Mutating a helical minibinder against a DUF5615 domain-containing protein

We start with an 86-residue minibinder that lays two helices against its target, a DUF5615 domain-containing protein.

Target sequence: MSAPSSQPVELALDEMFSPKIAEVLRERGHTVVAVVERLDLRAMTDDDLYTWATAERHWLLTENAKDFRPIMLRALQSDSATAGLLFTSSRTFLRSRHNPAPLIEAVHAWLLKGPPAPPLTEDWLFRATD

Starting binder: SEEEEEEEEEQFEDRERFLSEFMEVIRGRRRQGQISEATRERMRALLEKNIRLLERERAQTDDEEAREFFERLLEEAREILREVDQ

Backbone model:
């Protein structure tokens, strides 16, 4: 029924991620913004950031499933639009602020593959060899 | 290590919390009337994704208590999935 989208995926990196990650991914041709790069986004609560991501049709990469899943579920309860959430953890990508290369490669691979097909708005980021 | 054990406990709690919150969404929608078909499809997809994750985790554990925990969560998740279709 649905055709694959030809539009590039847009990804926002939550506050725990280095802007260097976004810079490298943009150099590779991806549309990526880090929250820490934008003063307006840095000032937002998690609720406001999710609303922004929804309106701007971004997936949001975060380690904070505990805070963002309830926000997404409330949007579903209200029959409202939802942003995609890409989850990871510090356990999967140890010391990513100091050594971001494994995280960059995983996100790059995810962006090349594309997000899961609608209507799924959740995915988990794993290491390439895990 | 103590950090790894704390992270495992946190993940188990997160899975229980997700199912509880999901059930509350379903109960709220039933009180408010019909959900849109698009929202129903989104809810189904989320729940099916998490069921597959729980099945993977159950298959990977050797611990009987953890396996029984995942079995209880899977039973609950499948019941919720049936309710999504109502």
């Amino acid at each position: 029924m649905s055709a694959p989208s030809s539009q590039p995926v847009e990804l926002a990196l939550d506050e725990m991620f280095s802007p260097k990650i976004a810079e490298v991914l943009r150099e590779r041709g991806h549309t990526v913004v880090a929250v820490v790069e934008r003063l307006d986004l840095r000032a937002m609560t998690d609720d406001d950031l999710y609303t922004w991501a929804t309106a701007e049709r971004h997936w949001l990469l975060t380690e904070n499933a505990k805070d963002f899943r309830p926000i997404m579920l409330r949007a579903l309860q209200s029959d409202s639009a939802t942003a995609g959430l890409l989850f990871t953890s510090s356990r999967t990508f140890l010391r990513s602020r100091h050594n971001p290369a494994p995280l960059i490669e995983a996100v790059h691979a995810w962006l090349l593959k594309g997000p899961p097909a609608p209507p799924l708005t959740e995915d988990w980021l794993f290491r390439a060899t895990d | 290590s103590e950090e790894e054990e704390e992270e495992e406990e946190e993940q188990f709690e997160d899975r229980e919390r997700f199912l509880s919150e999901f059930m509350e969404v379903i109960r709220g929608r039933r009180r408010q009337g019909q959900i849109s078909e698009a929202t129903r499809e989104r809810m189904r997809a989320l729940l099916e994704k998490n069921i597959r994750l729980l099945e993977r985790e159950r298959a990977q554990t050797d611990d009987e208590e953890a396996r029984e925990f995942f079995e209880r969560l899977l039973e609950e998740a499948r019941e919720i999935l049936r309710e999504v279709d109502q």

On the binder's first helix, E7 and E10 pair with target R91 and K66, while F18, F22 and V25 gather around target L73. Its second helix covers target M72, L76 and L120, with N50 hydrogen-bonding to target R69 and E122.

All structures and outcomes here come from a structural model, so they are plausible but untested predictions. Each step mutates the parent, meaning the best binder so far.

1. E7K/T39R is predicted to be strongly deleterious. In the parent, E7 forms a salt bridge with target R91, and T39 hydrogen-bonds to target D79. The mutant has no reliable pose. Lysine might repel R91, or arginine might crowd the site, but we cannot separate them.

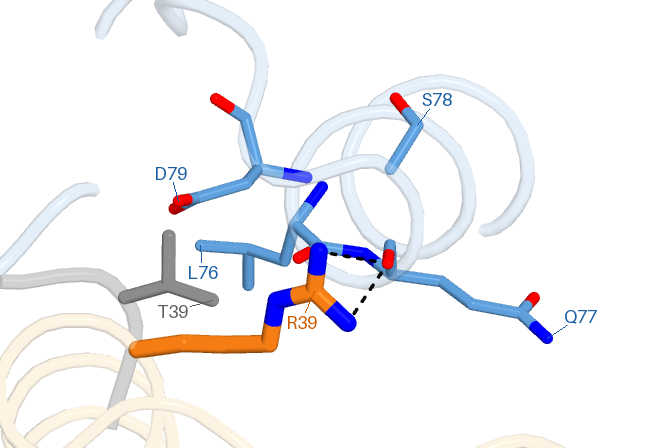
T39R near target L76, Q77 and D79, with the old side chain gray, the new one orange and target residues blue. These views use one predicted model apiece and draw its polar contacts as dashes; the description keeps to bonds found in a majority of the models.

2. Q11E/F22I outperforms the parent in silico and replaces it. Q11 only grazed target R91, whereas glutamate offers a complementary charge and takes over the salt bridge from E7. Along the same helix, the smaller I22 keeps phenylalanine's contact with target L73. Either mutation could contribute.

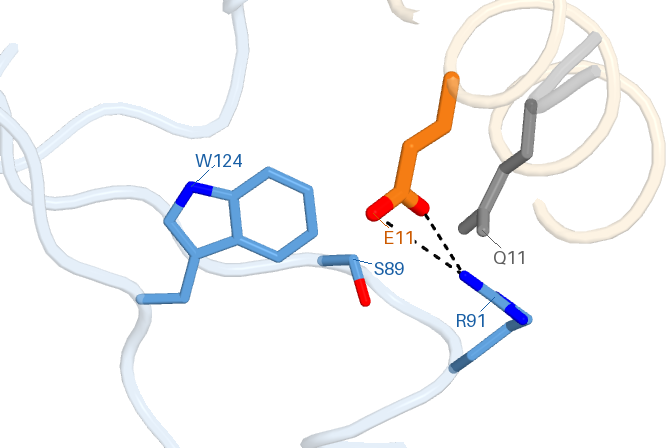
Q11E beside target S89, R91 and W124.

3. F18L/E41N is expected to be a weaker binder. Leucine still meets target R69 but trades target L73 for W124, while N41 settles against target P119. The binder's E11 salt bridge and N50's bond to target R69 disappear, so perhaps the aromatic ring helps seat both helices.

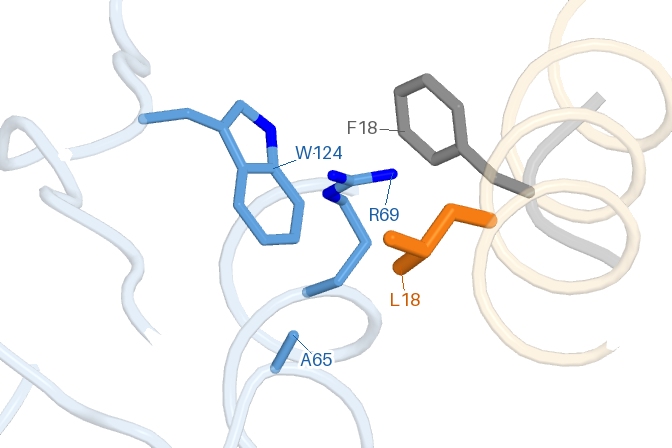
F18L with target A65, R69 and W124, the old binder overlaid on the new pose.

4. E11I/N50R underperforms badly in silico. No dependable pose emerges. Isoleucine cannot preserve the salt bridge to target R91, and arginine puts a long, positive side chain where N50 bonded to target R69 and E122. Both are plausible culprits.

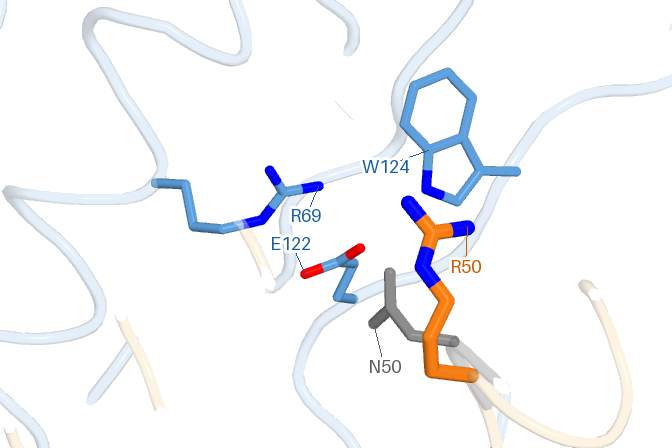
N50R among target R69, E122 and W124.

5. R15M/M43F is predicted to be beneficial, and we carry it forward. Neither old side chain holds a steady contact in the parent. Now F43 rests on target L76, M15 brushes target R69, and binder F18 reaches target M72. Better hydrophobic coverage may help, as may removing a positive charge near R69.

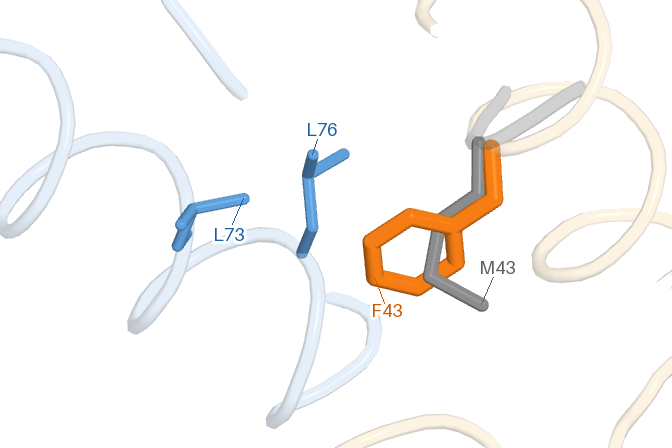
M43F next to target L73 and L76.

6. T39I/K49A/L53Y gives an expected stronger binder, our new parent. I39 replaces a hydrogen bond to target D79 with packing, and binder R42 gains a salt bridge there. A49 gives up lysine's salt bridge to target D123 and touches target E122. Y53, like leucine, lies on target W124 and F126, where an aromatic ring may fit better. The credit belongs to the trio.

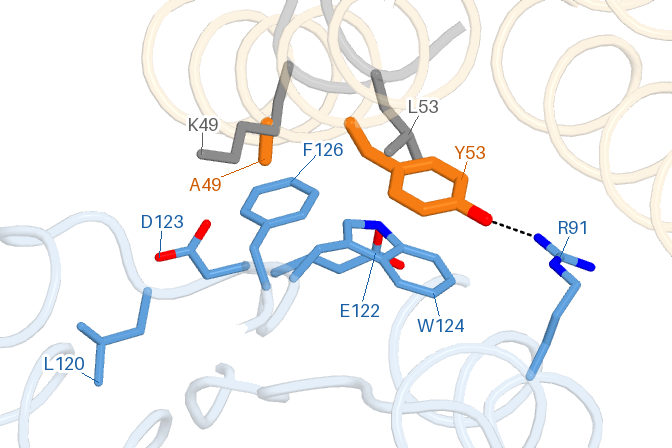
K49A and L53Y with target L120, E122, D123, W124 and F126.

7. V25A/R56E underperforms in silico. Alanine keeps valine's contact with target Q77 but falls short of target L73. Glutamate still touches target F126, though it cannot offer the attraction a positive side chain has for an aromatic face. Either loss might matter.

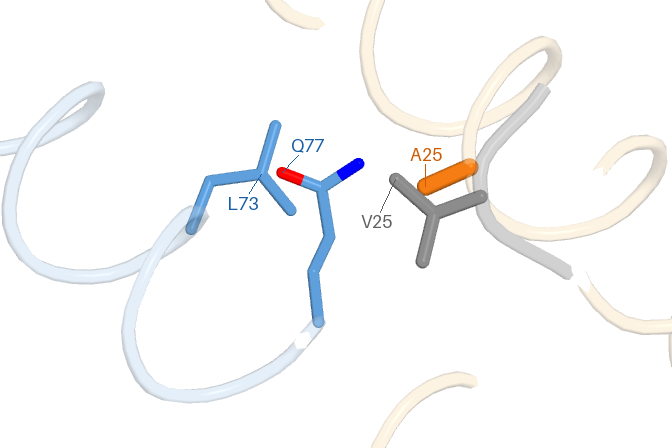
V25A opposite target L73 and Q77.

8. V25P/L46F/R56K is expected to be a far weaker binder. The model cannot place it convincingly. Proline may distort the first helix, and phenylalanine may overfill L46's space against target M72, T121 and E122. Lysine preserves the charge near target F126, but we cannot apportion blame.

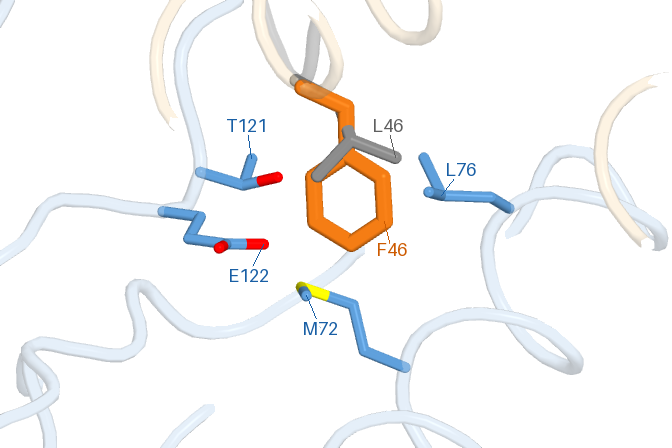
L46F near target M72, L76, T121 and E122.

9. R29L alone outperforms the parent in silico, so we keep it. Arginine's hydrogen bond to the backbone of target Q77 goes, and leucine hardly reaches that residue. Meanwhile, binder F43 gains contact with target L73, suggesting an indirect benefit through neighboring packing.

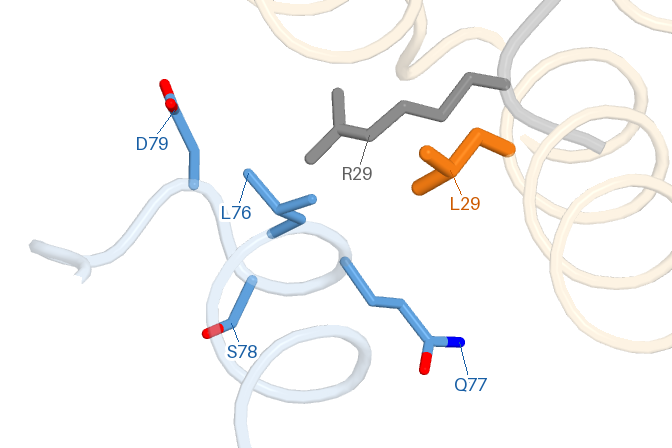
R29L beside target L76, Q77, S78 and D79.

10. D14N/E21L is predicted to be neutral, and the parent stays. On the first helix, N14 lies against target K66 and L21 against target L73, where the acidic originals only skimmed them. The closer contact brings no evident gain.

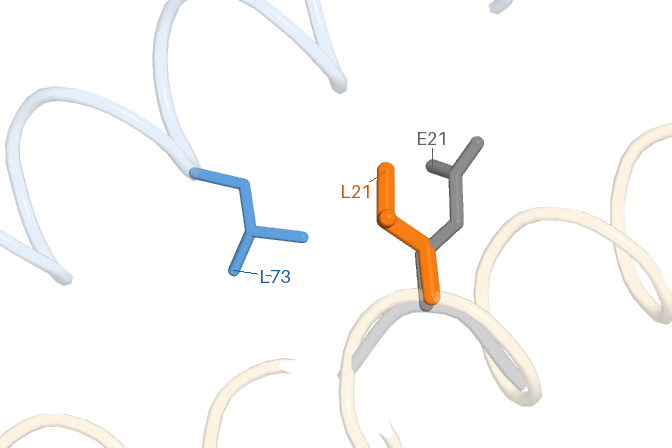
E21L alongside target L73.

11. N50I performs about as well as the parent in silico and is not kept. Isoleucine loses the hydrogen bonds to target R69 and E122, plus the contact with target W124. Binder R42 finds new hydrogen bonds to the target backbone, which may compensate. Asparagine's bonds therefore look dispensable here.

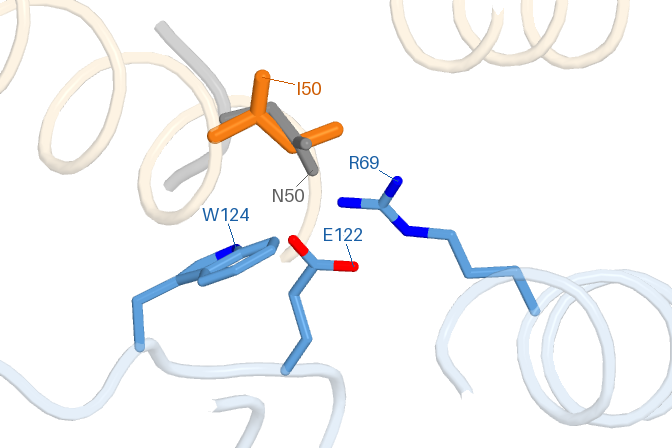
N50I with target R69, E122 and W124.

12. For E7I/A38S/Q86S, the prediction is again neutral. Position 7 loses its faint touch on target R91, consistent with binder E11 now doing that job. S38 adds a hydrogen bond to target D79, and the binder's last residue stays out of the interface. The parent stands.

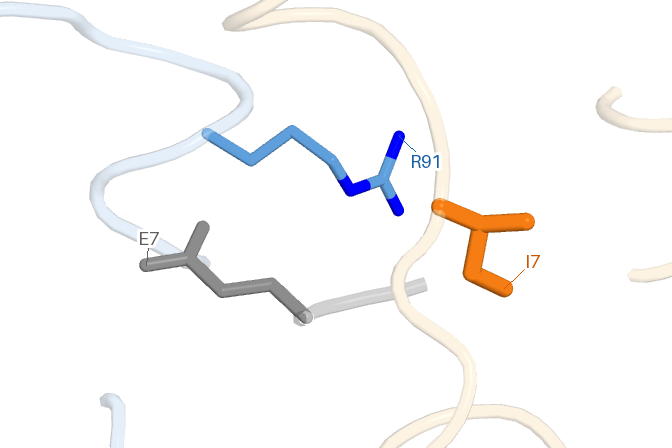
E7I near target R91, with the old binder superimposed on the new pose.

13. I22F, a reversion, is predicted to be strongly deleterious. Both side chains contact target L73, but with phenylalanine here, binder F18 shifts from target M72 to L73. The ring may crowd its neighbors, which supports isoleucine in this background without settling its share of step 2.

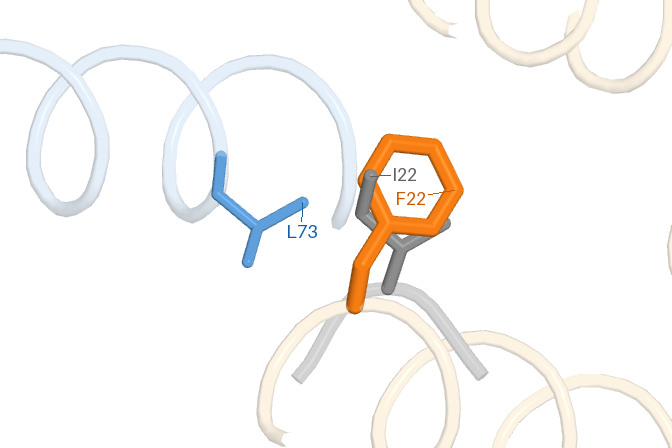
I22F against target L73.

14. D14N/I22F/A38S is expected to bind more weakly than the parent. N14 meets target K66 and S38 bonds to target D79, yet binder F18 again leaves target M72. The drop is milder than with I22F alone, so the other mutations may partly offset it.

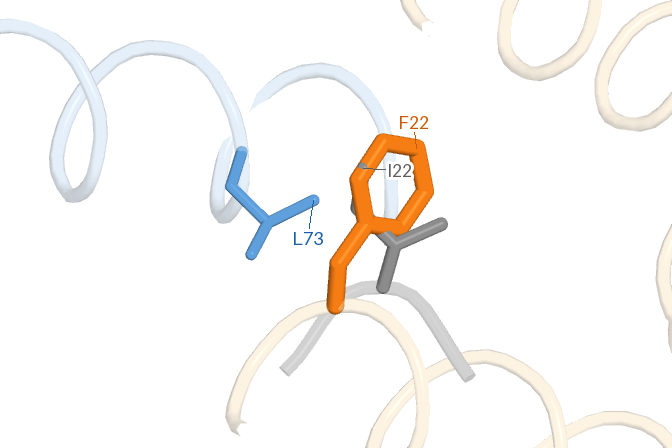
I22F and its target neighbor L73.

15. E8A/N50H underperforms by a wide margin in silico. Position 8 has no steady contact before or after. Histidine preserves the bonds to target R69 and E122 but loses target W124, and binder R42 loses its salt bridge to target D79. Since isoleucine is tolerated, ring shape may be the problem, though E8A could contribute.

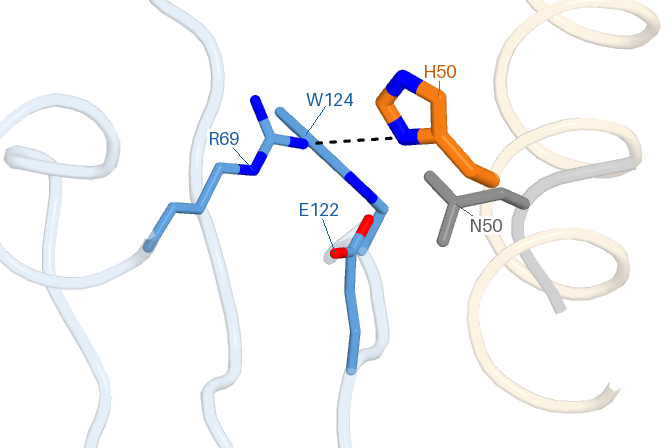
N50H among target R69, E122 and W124.

16. E21L on its own is predicted to be neutral and is set aside. Leucine and binder F18 gain contact with target L73 while binder V25 loses it, so the packing seems merely redistributed.

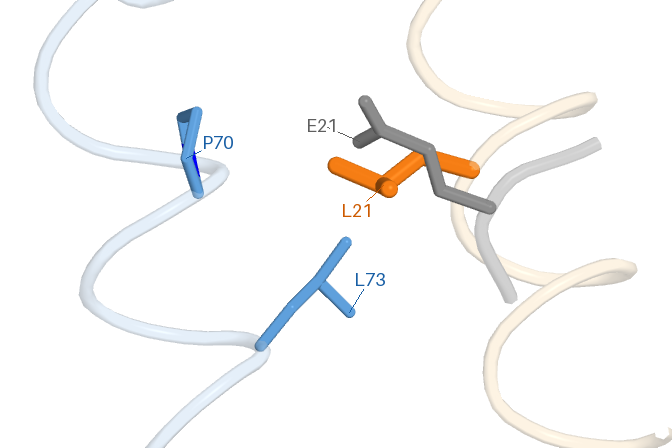
E21L near target P70 and L73.

17. V25A/I39T/R52M roughly matches the parent in silico, without replacing it. A25 again loses target L73, T39 only grazes target D79, and M52 gives up arginine's slight touch on target L120. That V25A is tolerated here points tentatively to R56E in step 7.

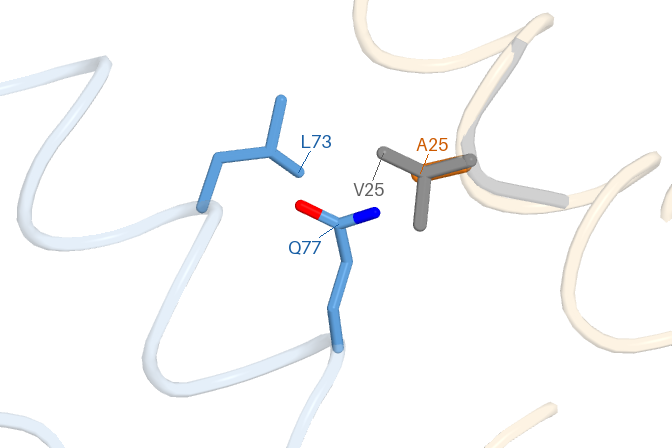
V25A facing target L73 and Q77.

18. E8D/F18W/A49Y is expected to be a weaker binder. D8 pairs with target R91, W18 trades target E122 for L73, and Y49 spreads across target L120 and E122 through W124, adding hydrogen bonds. However, binder R42 loses its salt bridge to target D79 and its bond to target T82. The larger rings may displace the second helix.

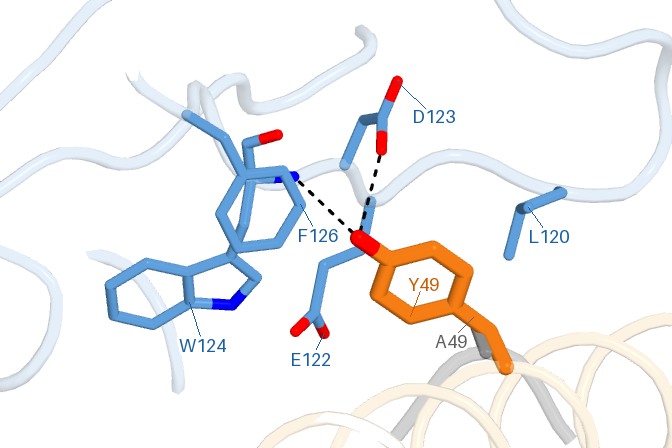
A49Y with target L120, E122, D123, W124 and F126.

The best design is therefore the one from step 9, carrying Q11E/R15M/F22I/R29L/T39I/M43F/K49A/L53Y. It far outperforms the starting design in silico, with a confidently modelled interface.

Final binder: SEEEEEEEEEEFEDMERFLSEIMEVIRGLRRQGQISEAIRERFRALLEANIRYLERERAQTDDEEAREFFERLLEEAREILREVDQ

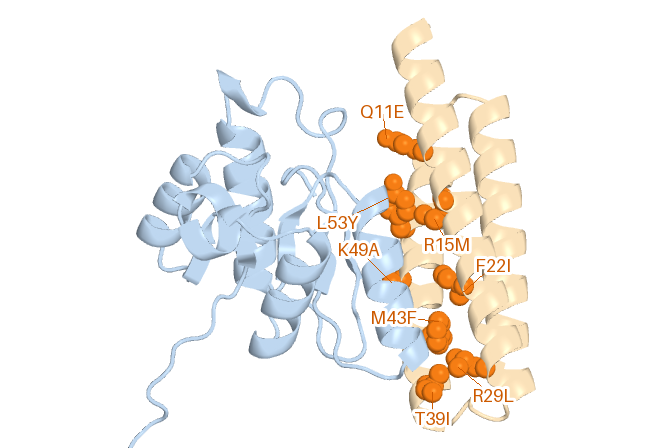
The final complex, with the target pale blue, the binder pale orange and side chains that differ from the start as orange spheres.

So what does this target want? The predictions favor well-fitted hydrophobic side chains over target M72, L73 and L76, supplied by binder F18, I22, V25, F43 and L46. Isoleucine over phenylalanine at 22 and leucine over arginine at 29 are the preferences shown by single mutations.

Around that core, the favored binder offers an acid at 11 for target R91, an arginine at 42 for target D79, S80 and T82, and a small A49, aromatic Y53 and positive R56 along target W124 and F126. These assignments rest on contacts and combined mutations, so they are less certain. Position 50 accepts asparagine or isoleucine.

The predictions argue against phenylalanine at 22 and, more tentatively, against proline at 25, histidine or arginine at 50, resizing F18, and large rings at 46 or 49. Above all, they favor a good overall fit over simply adding contacts.